Minibinder design against a Streptomyces STAS domain-containing protein

Target sequence: MGSDLNGGETMRPTFDVDVTVDPGRTVVCVTGDLDMDTCPHLAEALEALTLPGRILALDLSAVTFMDSSALNLLLAVRARAHTEDAVLELYEVPEQGLRLLDLTGARNLFALRHLPHPTDSPLSPQVSRLPPQAPARTPEHQPGSRRRAGA

Starting binder: SPALREAQILLDQLIATAEEYLENPDESLAERIEDLIRRIEEVIKQLSEQTYEIFMFQIDSIKRKFRAA

Predicted starting complex, target first:
């Protein structure tokens, strides 16, 4: 008689992806660890999206951990967004994720957004806080047009 | 792809070892870092061009930080 499963079906979810599609903007909220086991689930959700002409906002505020699989997925999504004339924005990258980006040289490849919580920021604005702006793109011949002037 | 999975595992090991070295420099960590880099570079040769470039970009950044330390 299995009575140990009754109080905790599919225990607490350790990973979740929630997608909200608004006019011109798609928000993808990720919860939990982004690693080799969970990144395929996020990748599937992203593959289902229509990106051209849209802002893809990845809200990472509920992400608890990111490994190299997460970074590689973000880089692949960045490349796809560029190819499809979409804009990728990363919101609220956790501190551990920021260290990963810095170590691997990827910090400047993403538009990093940070909601205003001035007293709660662990990063000192005087040292490594850079405004998110598009890095100087590589001199590829066919850059995406500057379709979005609002920044 | 089994090669991609192996490369990701090795890269995670490289990142963790590099972070540890930057906090506590040690010769055995440095040797491990160099071995991990060689192994990743070998595995990723079989991956798509785009994936290879993504790995190499990260490895080159780590090499620069590690050699500067």

The structures and binding effects described here are computed estimates that only experiments could confirm.

Round 1. R5W + I62W alters the starting binder at Arg5 (helix 1), which touches target Met36, and Ile62 (helix 3), which touches target Leu103. The modelled interaction gets much weaker, so the starting design remains the baseline. The variant cannot be placed reliably, perhaps because one or both tryptophans are too bulky.

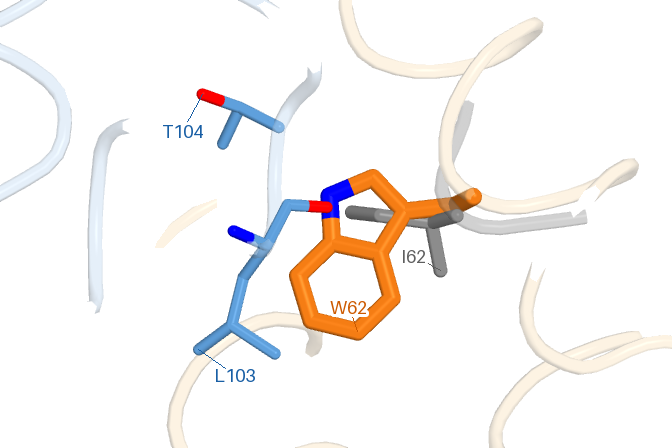
I62W near target Leu103 and Thr104, with the old side chain gray, the new one orange and target residues blue. In every panel, a dashed line is a polar contact in that particular model; the text counts only contacts that most of the models share.

Round 2. F55N + F57L replaces two helix 3 aromatics: Phe55 meets target Asn72, and Phe57 covers target Gly105, Ala106 and Leu109. The pair comes out far behind in the prediction. No dependable binding position emerges, and lost hydrophobic surface at either site could be responsible.

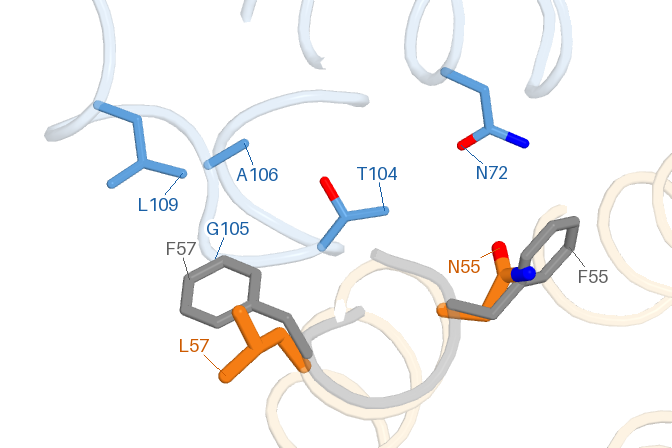
F55N + F57L laid onto the earlier pose, with target Asn72, Gly105, Ala106 and Leu109.

Round 3. I54T + K65L changes helix 3 at Ile54, which lies against target Asn72 and Leu75, and Lys65, which touches target Leu103. The result is a poorer predicted binder. Leu65 keeps its contact, but the smaller, more polar Thr54 only grazes its partners, making it the likelier cause.

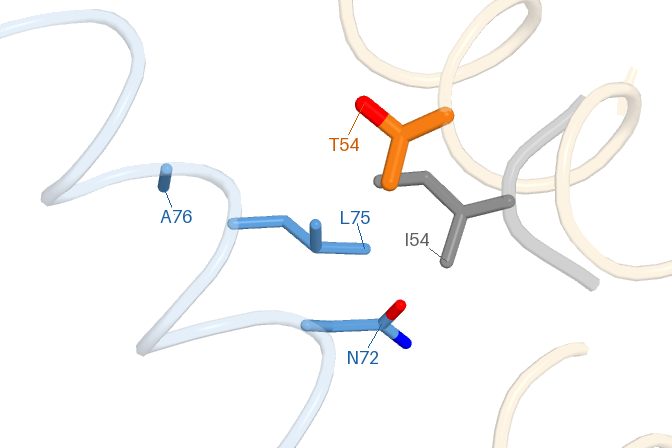
I54T beside target Asn72, Leu75 and Ala76.

Round 4. Q8R + I54V shortens Ile54 and replaces helix 1 Gln8, which touches target Met36 and Ser69 and makes a backbone hydrogen bond with target Ser68. The modelled interaction weakens. Arg8 keeps that bond but trades the other contacts for target Asn72, while Val54 just brushes target Leu75. Binder Phe57 also leaves target Ala106. These losses may outweigh a new salt bridge from binder Glu19 to target Arg99.

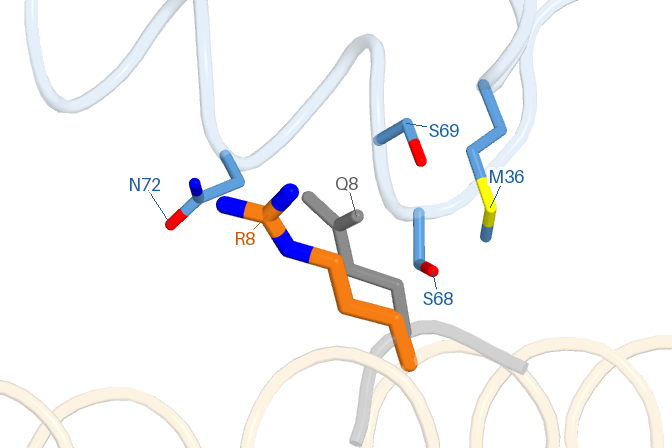
Q8R among target Met36, Ser68, Ser69 and Asn72.

Round 5. E19D shortens Glu19, a helix 1 residue only marginally in contact with target Arg99 and Leu103. Predicted binding is about the same, and the baseline stands. Asp19 forms a salt bridge with Arg99 and touches Leu103, but binder Ile15 loses Leu103, possibly cancelling the gain.

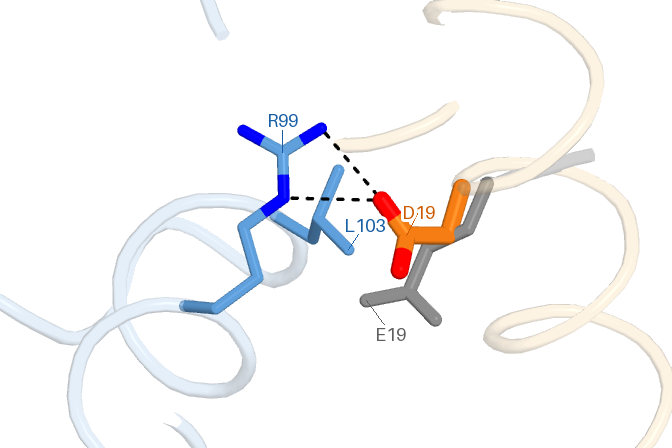
E19D with target Arg99 and Leu103.

Round 6. I15S replaces helix 1 Ile15, which nestles against target Leu100, Leu103 and Thr104. This variant is a much poorer predicted binder. Its placement is uncertain, probably because a small polar serine cannot cover that largely hydrophobic patch.

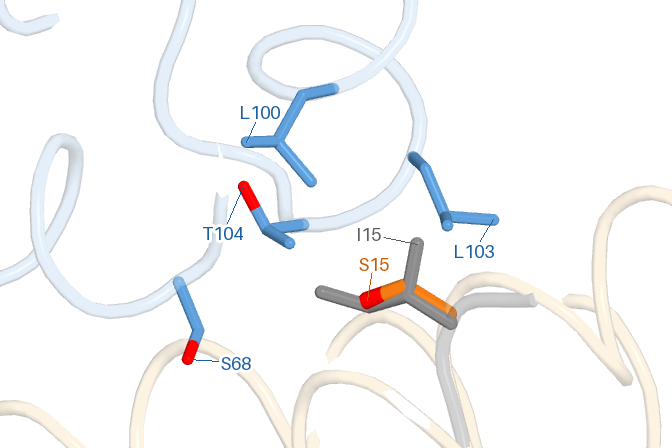
I15S facing target Leu100, Leu103 and Thr104.

Round 7. D12Y replaces helix 1 Asp12, which sits near the like charge of target Asp67 and hydrogen-bonds to target Ser68, including its backbone. The variant falls far behind in the prediction. No reliable arrangement is found, suggesting that the compact hydrogen-bonding group matters more than relieving charge repulsion.

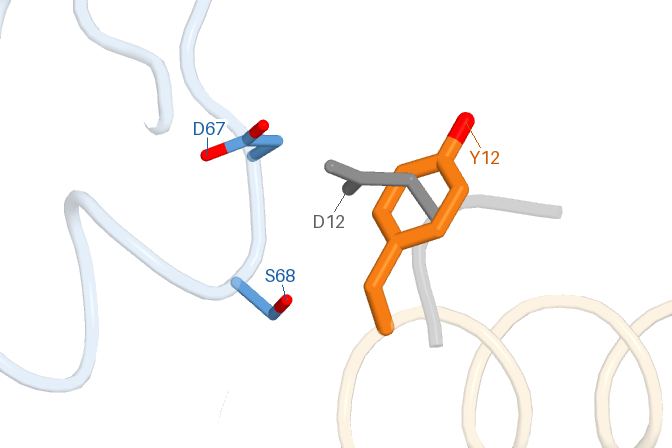
D12Y beside target Asp67 and Ser68.

Round 8. Q8H + S48P changes Gln8, the neighbour of target Met36, Ser68 and Ser69, and Ser48, a loop residue without lasting target contact. The modelled interaction gets stronger, and this design becomes the baseline. His8 retains the earlier contacts, adds a hydrogen bond to Ser68 and lies against both Ser68 and target Asn72. Its polar ring plausibly suits this polar site, though Pro48, still off the interface, could help by stiffening the loop.

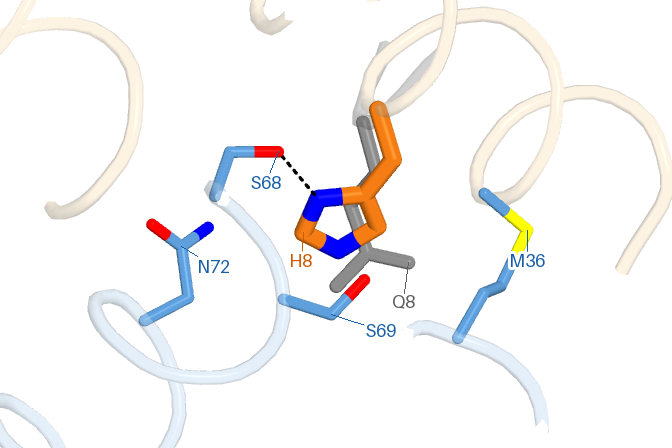
Q8H among target Met36, Ser68, Ser69 and Asn72.

Round 9. D12P again replaces the aspartate that hydrogen-bonds to target Ser68. Against the new baseline, the modelled interaction is far weaker. The binder finds no convincing position. Like tyrosine, proline removes the carboxylate, and it may also distort helix 1.

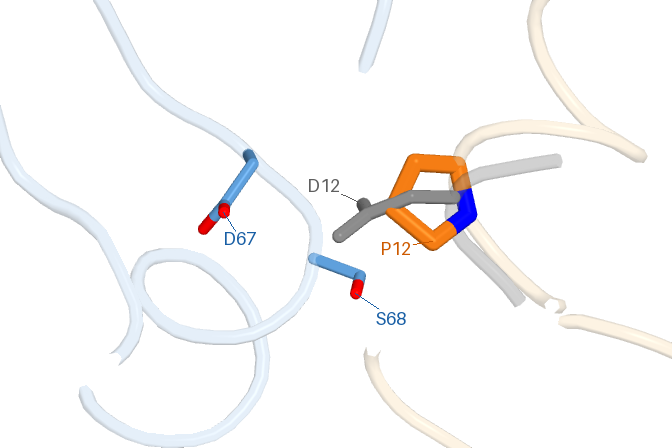
D12P beside target Asp67 and Ser68.

Round 10. Q58F + I62H changes helix 3 at Gln58, which touches target Leu71 and Thr104 and hydrogen-bonds to target Asn72, and at Ile62, next to target Leu103. The pair makes a far poorer predicted binder. With the complex left uncertain, the lost hydrogen bond and crowding by either ring are both possible causes.

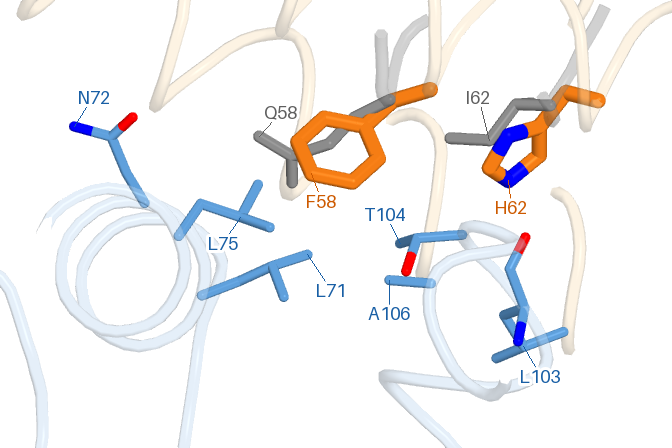
Q58F + I62H with target Leu71, Asn72, Leu103 and Thr104.

Round 11. L11H + S61A replaces helix 1 Leu11, which touches target Ser68, and helix 3 Ser61, which touches target Thr104 and hydrogen-bonds to the backbone of target Leu103 and Gly105. The prediction comes out about level, and neither substitution is kept. The binder shifts, and His11 gains a hydrogen bond to Ser68. That may offset the loss of both Ser61 bonds, one bond from binder Asp12 to Ser68, and binder Ile15's contact with Thr104.

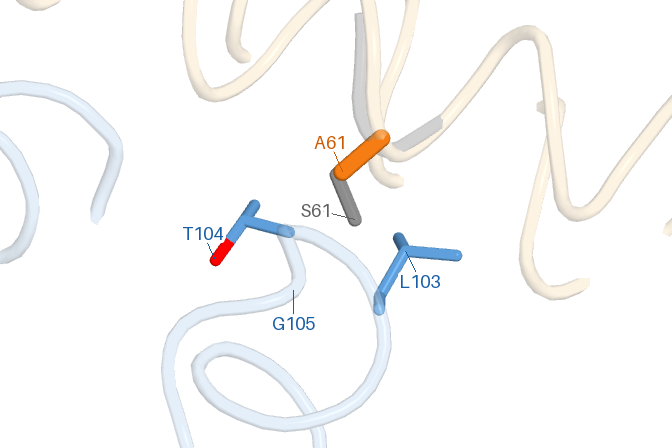
S61A near target Leu103, Thr104 and Gly105, with the old binder laid onto the new pose.

Round 12. E19D + Y21F changes Glu19, at the fringe of target Arg99 and Leu103, and helix 1 Tyr21, which has no consistent target contact. The modelled interaction is essentially unchanged, as is the baseline. Phe21 stays off the interface. Asp19 again pairs with Arg99, perhaps at a price, since binder Ile15, Ala18 and Ser61 all lose interactions with Leu103.

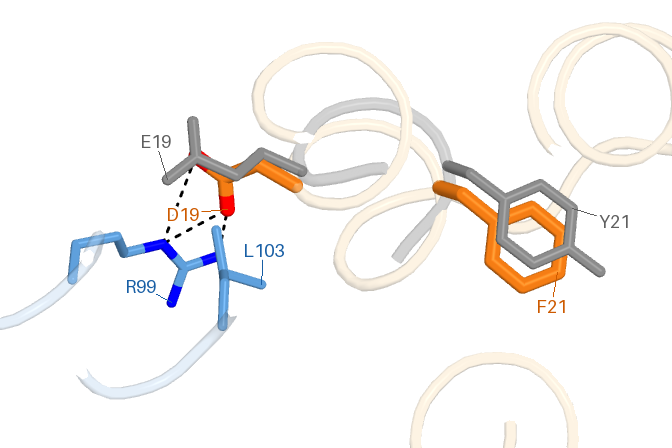
E19D + Y21F, with target Arg99 and Leu103.

Round 13. I62V trims Ile62, which rests against target Leu103. The variant is a comparable predicted binder and is not carried forward. Val62 preserves the contact, although binder Phe57 loses target Ala106. A slightly smaller branched side chain appears sufficient here.

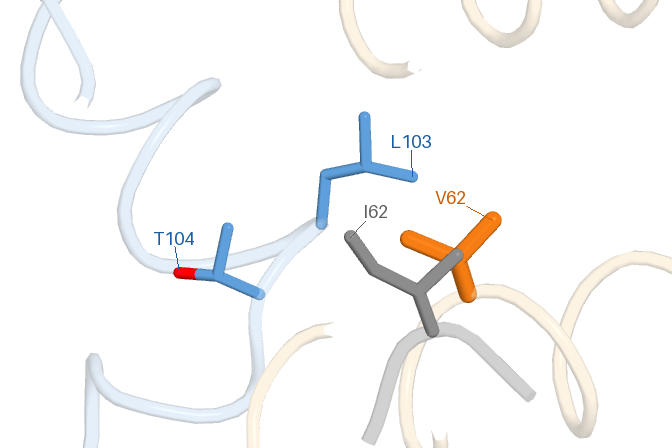
I62V beside target Leu103 and Thr104.

Round 14. F57K + S61K replaces Phe57, over target Gly105, Ala106 and Leu109, and Ser61, the hydrogen-bond partner of the nearby target backbone. It comes out far behind in the prediction. Lys57 makes no lasting contact, while Lys61 touches target Thr104 and Gly105 without hydrogen bonding. Since round 11 tolerates losing Ser61, suspicion falls on the missing ring, though lysine's length or charge at 61 could contribute.

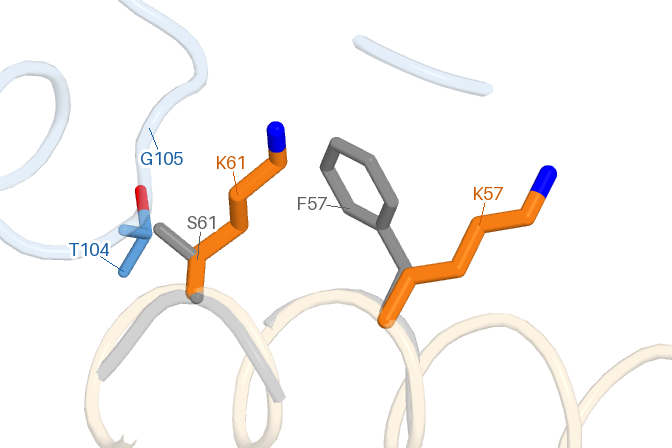
F57K + S61K near target Thr104 and Gly105, with the old binder laid onto the new pose.

Round 15. H8N + I54A shrinks His8, which spans target Met36, Ser68, Ser69 and Asn72, and Ile54, which now touches only Asn72. The modelled interaction gets much weaker. Asn8 hydrogen-bonds to Ser68 and Asn72 but loses the ring's close fit, and Ala54 scarcely reaches target Leu75. Reduced surface coverage at either position is a likely explanation.

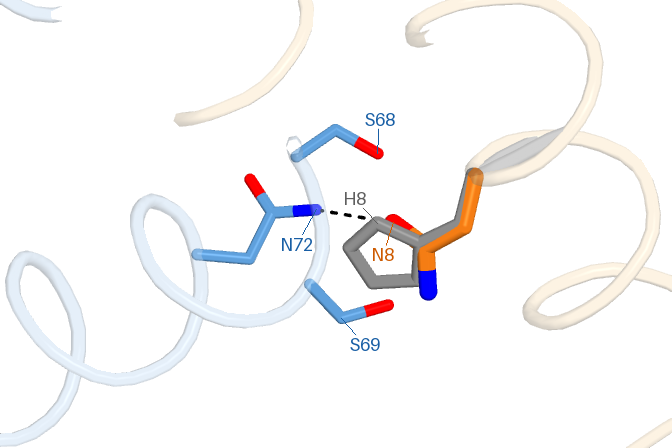
H8N near target Ser68, Ser69 and Asn72, with the old binder laid onto the new pose.

Round 16. I15F + F55P changes Ile15, against target Leu100, Leu103 and Thr104, and Phe55, now only skimming target Asn72. This is a much poorer predicted binder. Phe15 keeps its partners and adds target Ser68, and Pro55 still skims Asn72. However, binder Phe57 loses target Gly105, and binder Gln58 and Ser61 lose hydrogen bonds to Asn72 and Leu103, respectively. Proline may be disturbing helix 3, or the larger Phe15 may displace it.

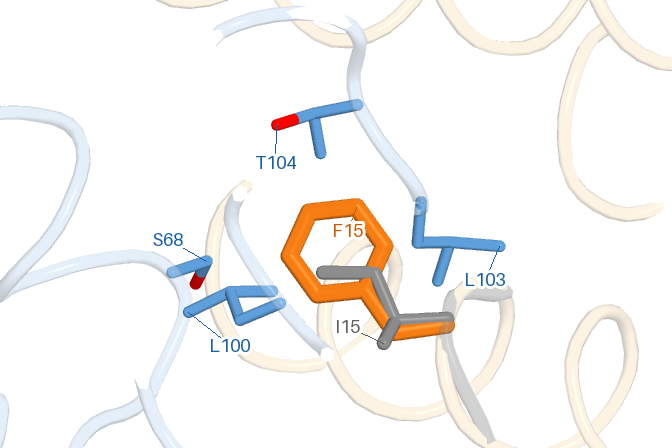
I15F among target Ser68, Leu100, Leu103 and Thr104.

Round 17. L11F enlarges Leu11, whose only target partner is Ser68. It comes out ahead in the prediction and joins the baseline. Phe11 reaches both Ser68 and target Thr104, probably filling space between them, and binder Phe55 settles against target Asn72. The gain comes despite binder Ile15 losing Thr104 and binder Ser61 losing its bond to target Leu103.

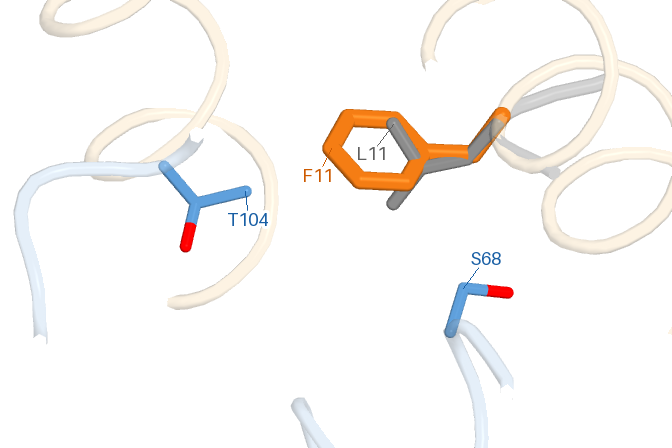
L11F with target Ser68 and Thr104.

Round 18. A18F + V43I enlarges helix 1 Ala18, which touches target Leu103, and helix 2 Val43, which has no stable target contact. The result is a better predicted binder, and both substitutions are kept. Phe18 lies against Leu103 as binder Ile15 and Ile62 leave it. Ile15 regains target Thr104, and binder Glu19 closes in on target Arg99 and Leu103. The ring plausibly covers the leucine better, although Ile43, still away from the target, could help the binder's fold.

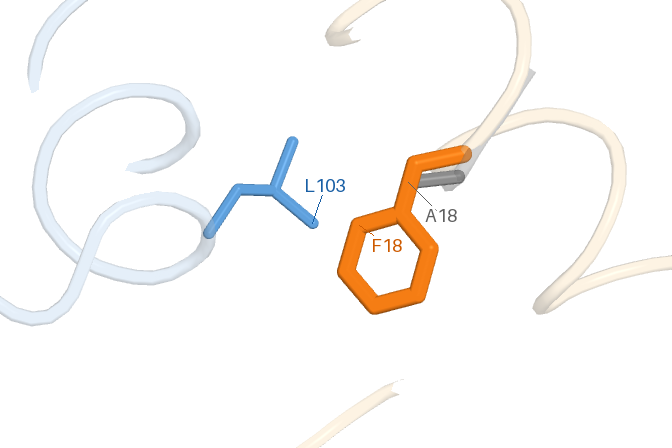
A18F against target Leu103.

The best design carries Q8H + L11F + A18F + V43I + S48P. It is a far better predicted binder than the start, with a confidently modelled interface.

Final binder: SPALREAHILFDQLIATFEEYLENPDESLAERIEDLIRRIEEIIKQLPEQTYEIFMFQIDSIKRKFRAA

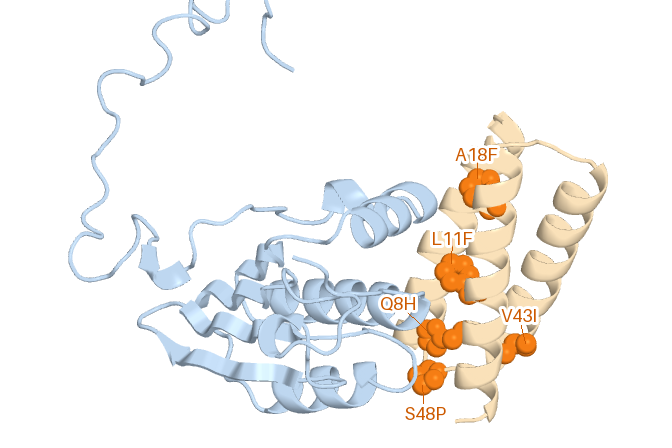
The final complex, with the target pale blue, the binder pale orange and side chains that differ from the start as orange spheres.

The predictions favor a binder that presents helices 1 and 3 to this target. Toward the polar patch around target Ser68, they favor histidine at binder position 8 and aspartate at 12, despite nearby target Asp67. Toward target Leu103 and Thr104, they favor hydrophobic side chains: phenylalanine at 11 and probably 18, isoleucine at 15, and isoleucine or valine at 62. On helix 3, they support keeping Ile54 against target Leu75, Phe57 over target Gly105, Ala106 and Leu109, and Gln58 bonded to target Asn72, though all three are tested only in paired substitutions. Binder Ser61 seems replaceable, and aspartate at 19 offers no predicted advantage over glutamate.

The clearest things to avoid are replacing Asp12 with tyrosine or proline and putting a small polar residue at 15. Paired substitutions also argue against shrinking 54, removing the rings at 55 or 57, and placing rings at 58 or 62.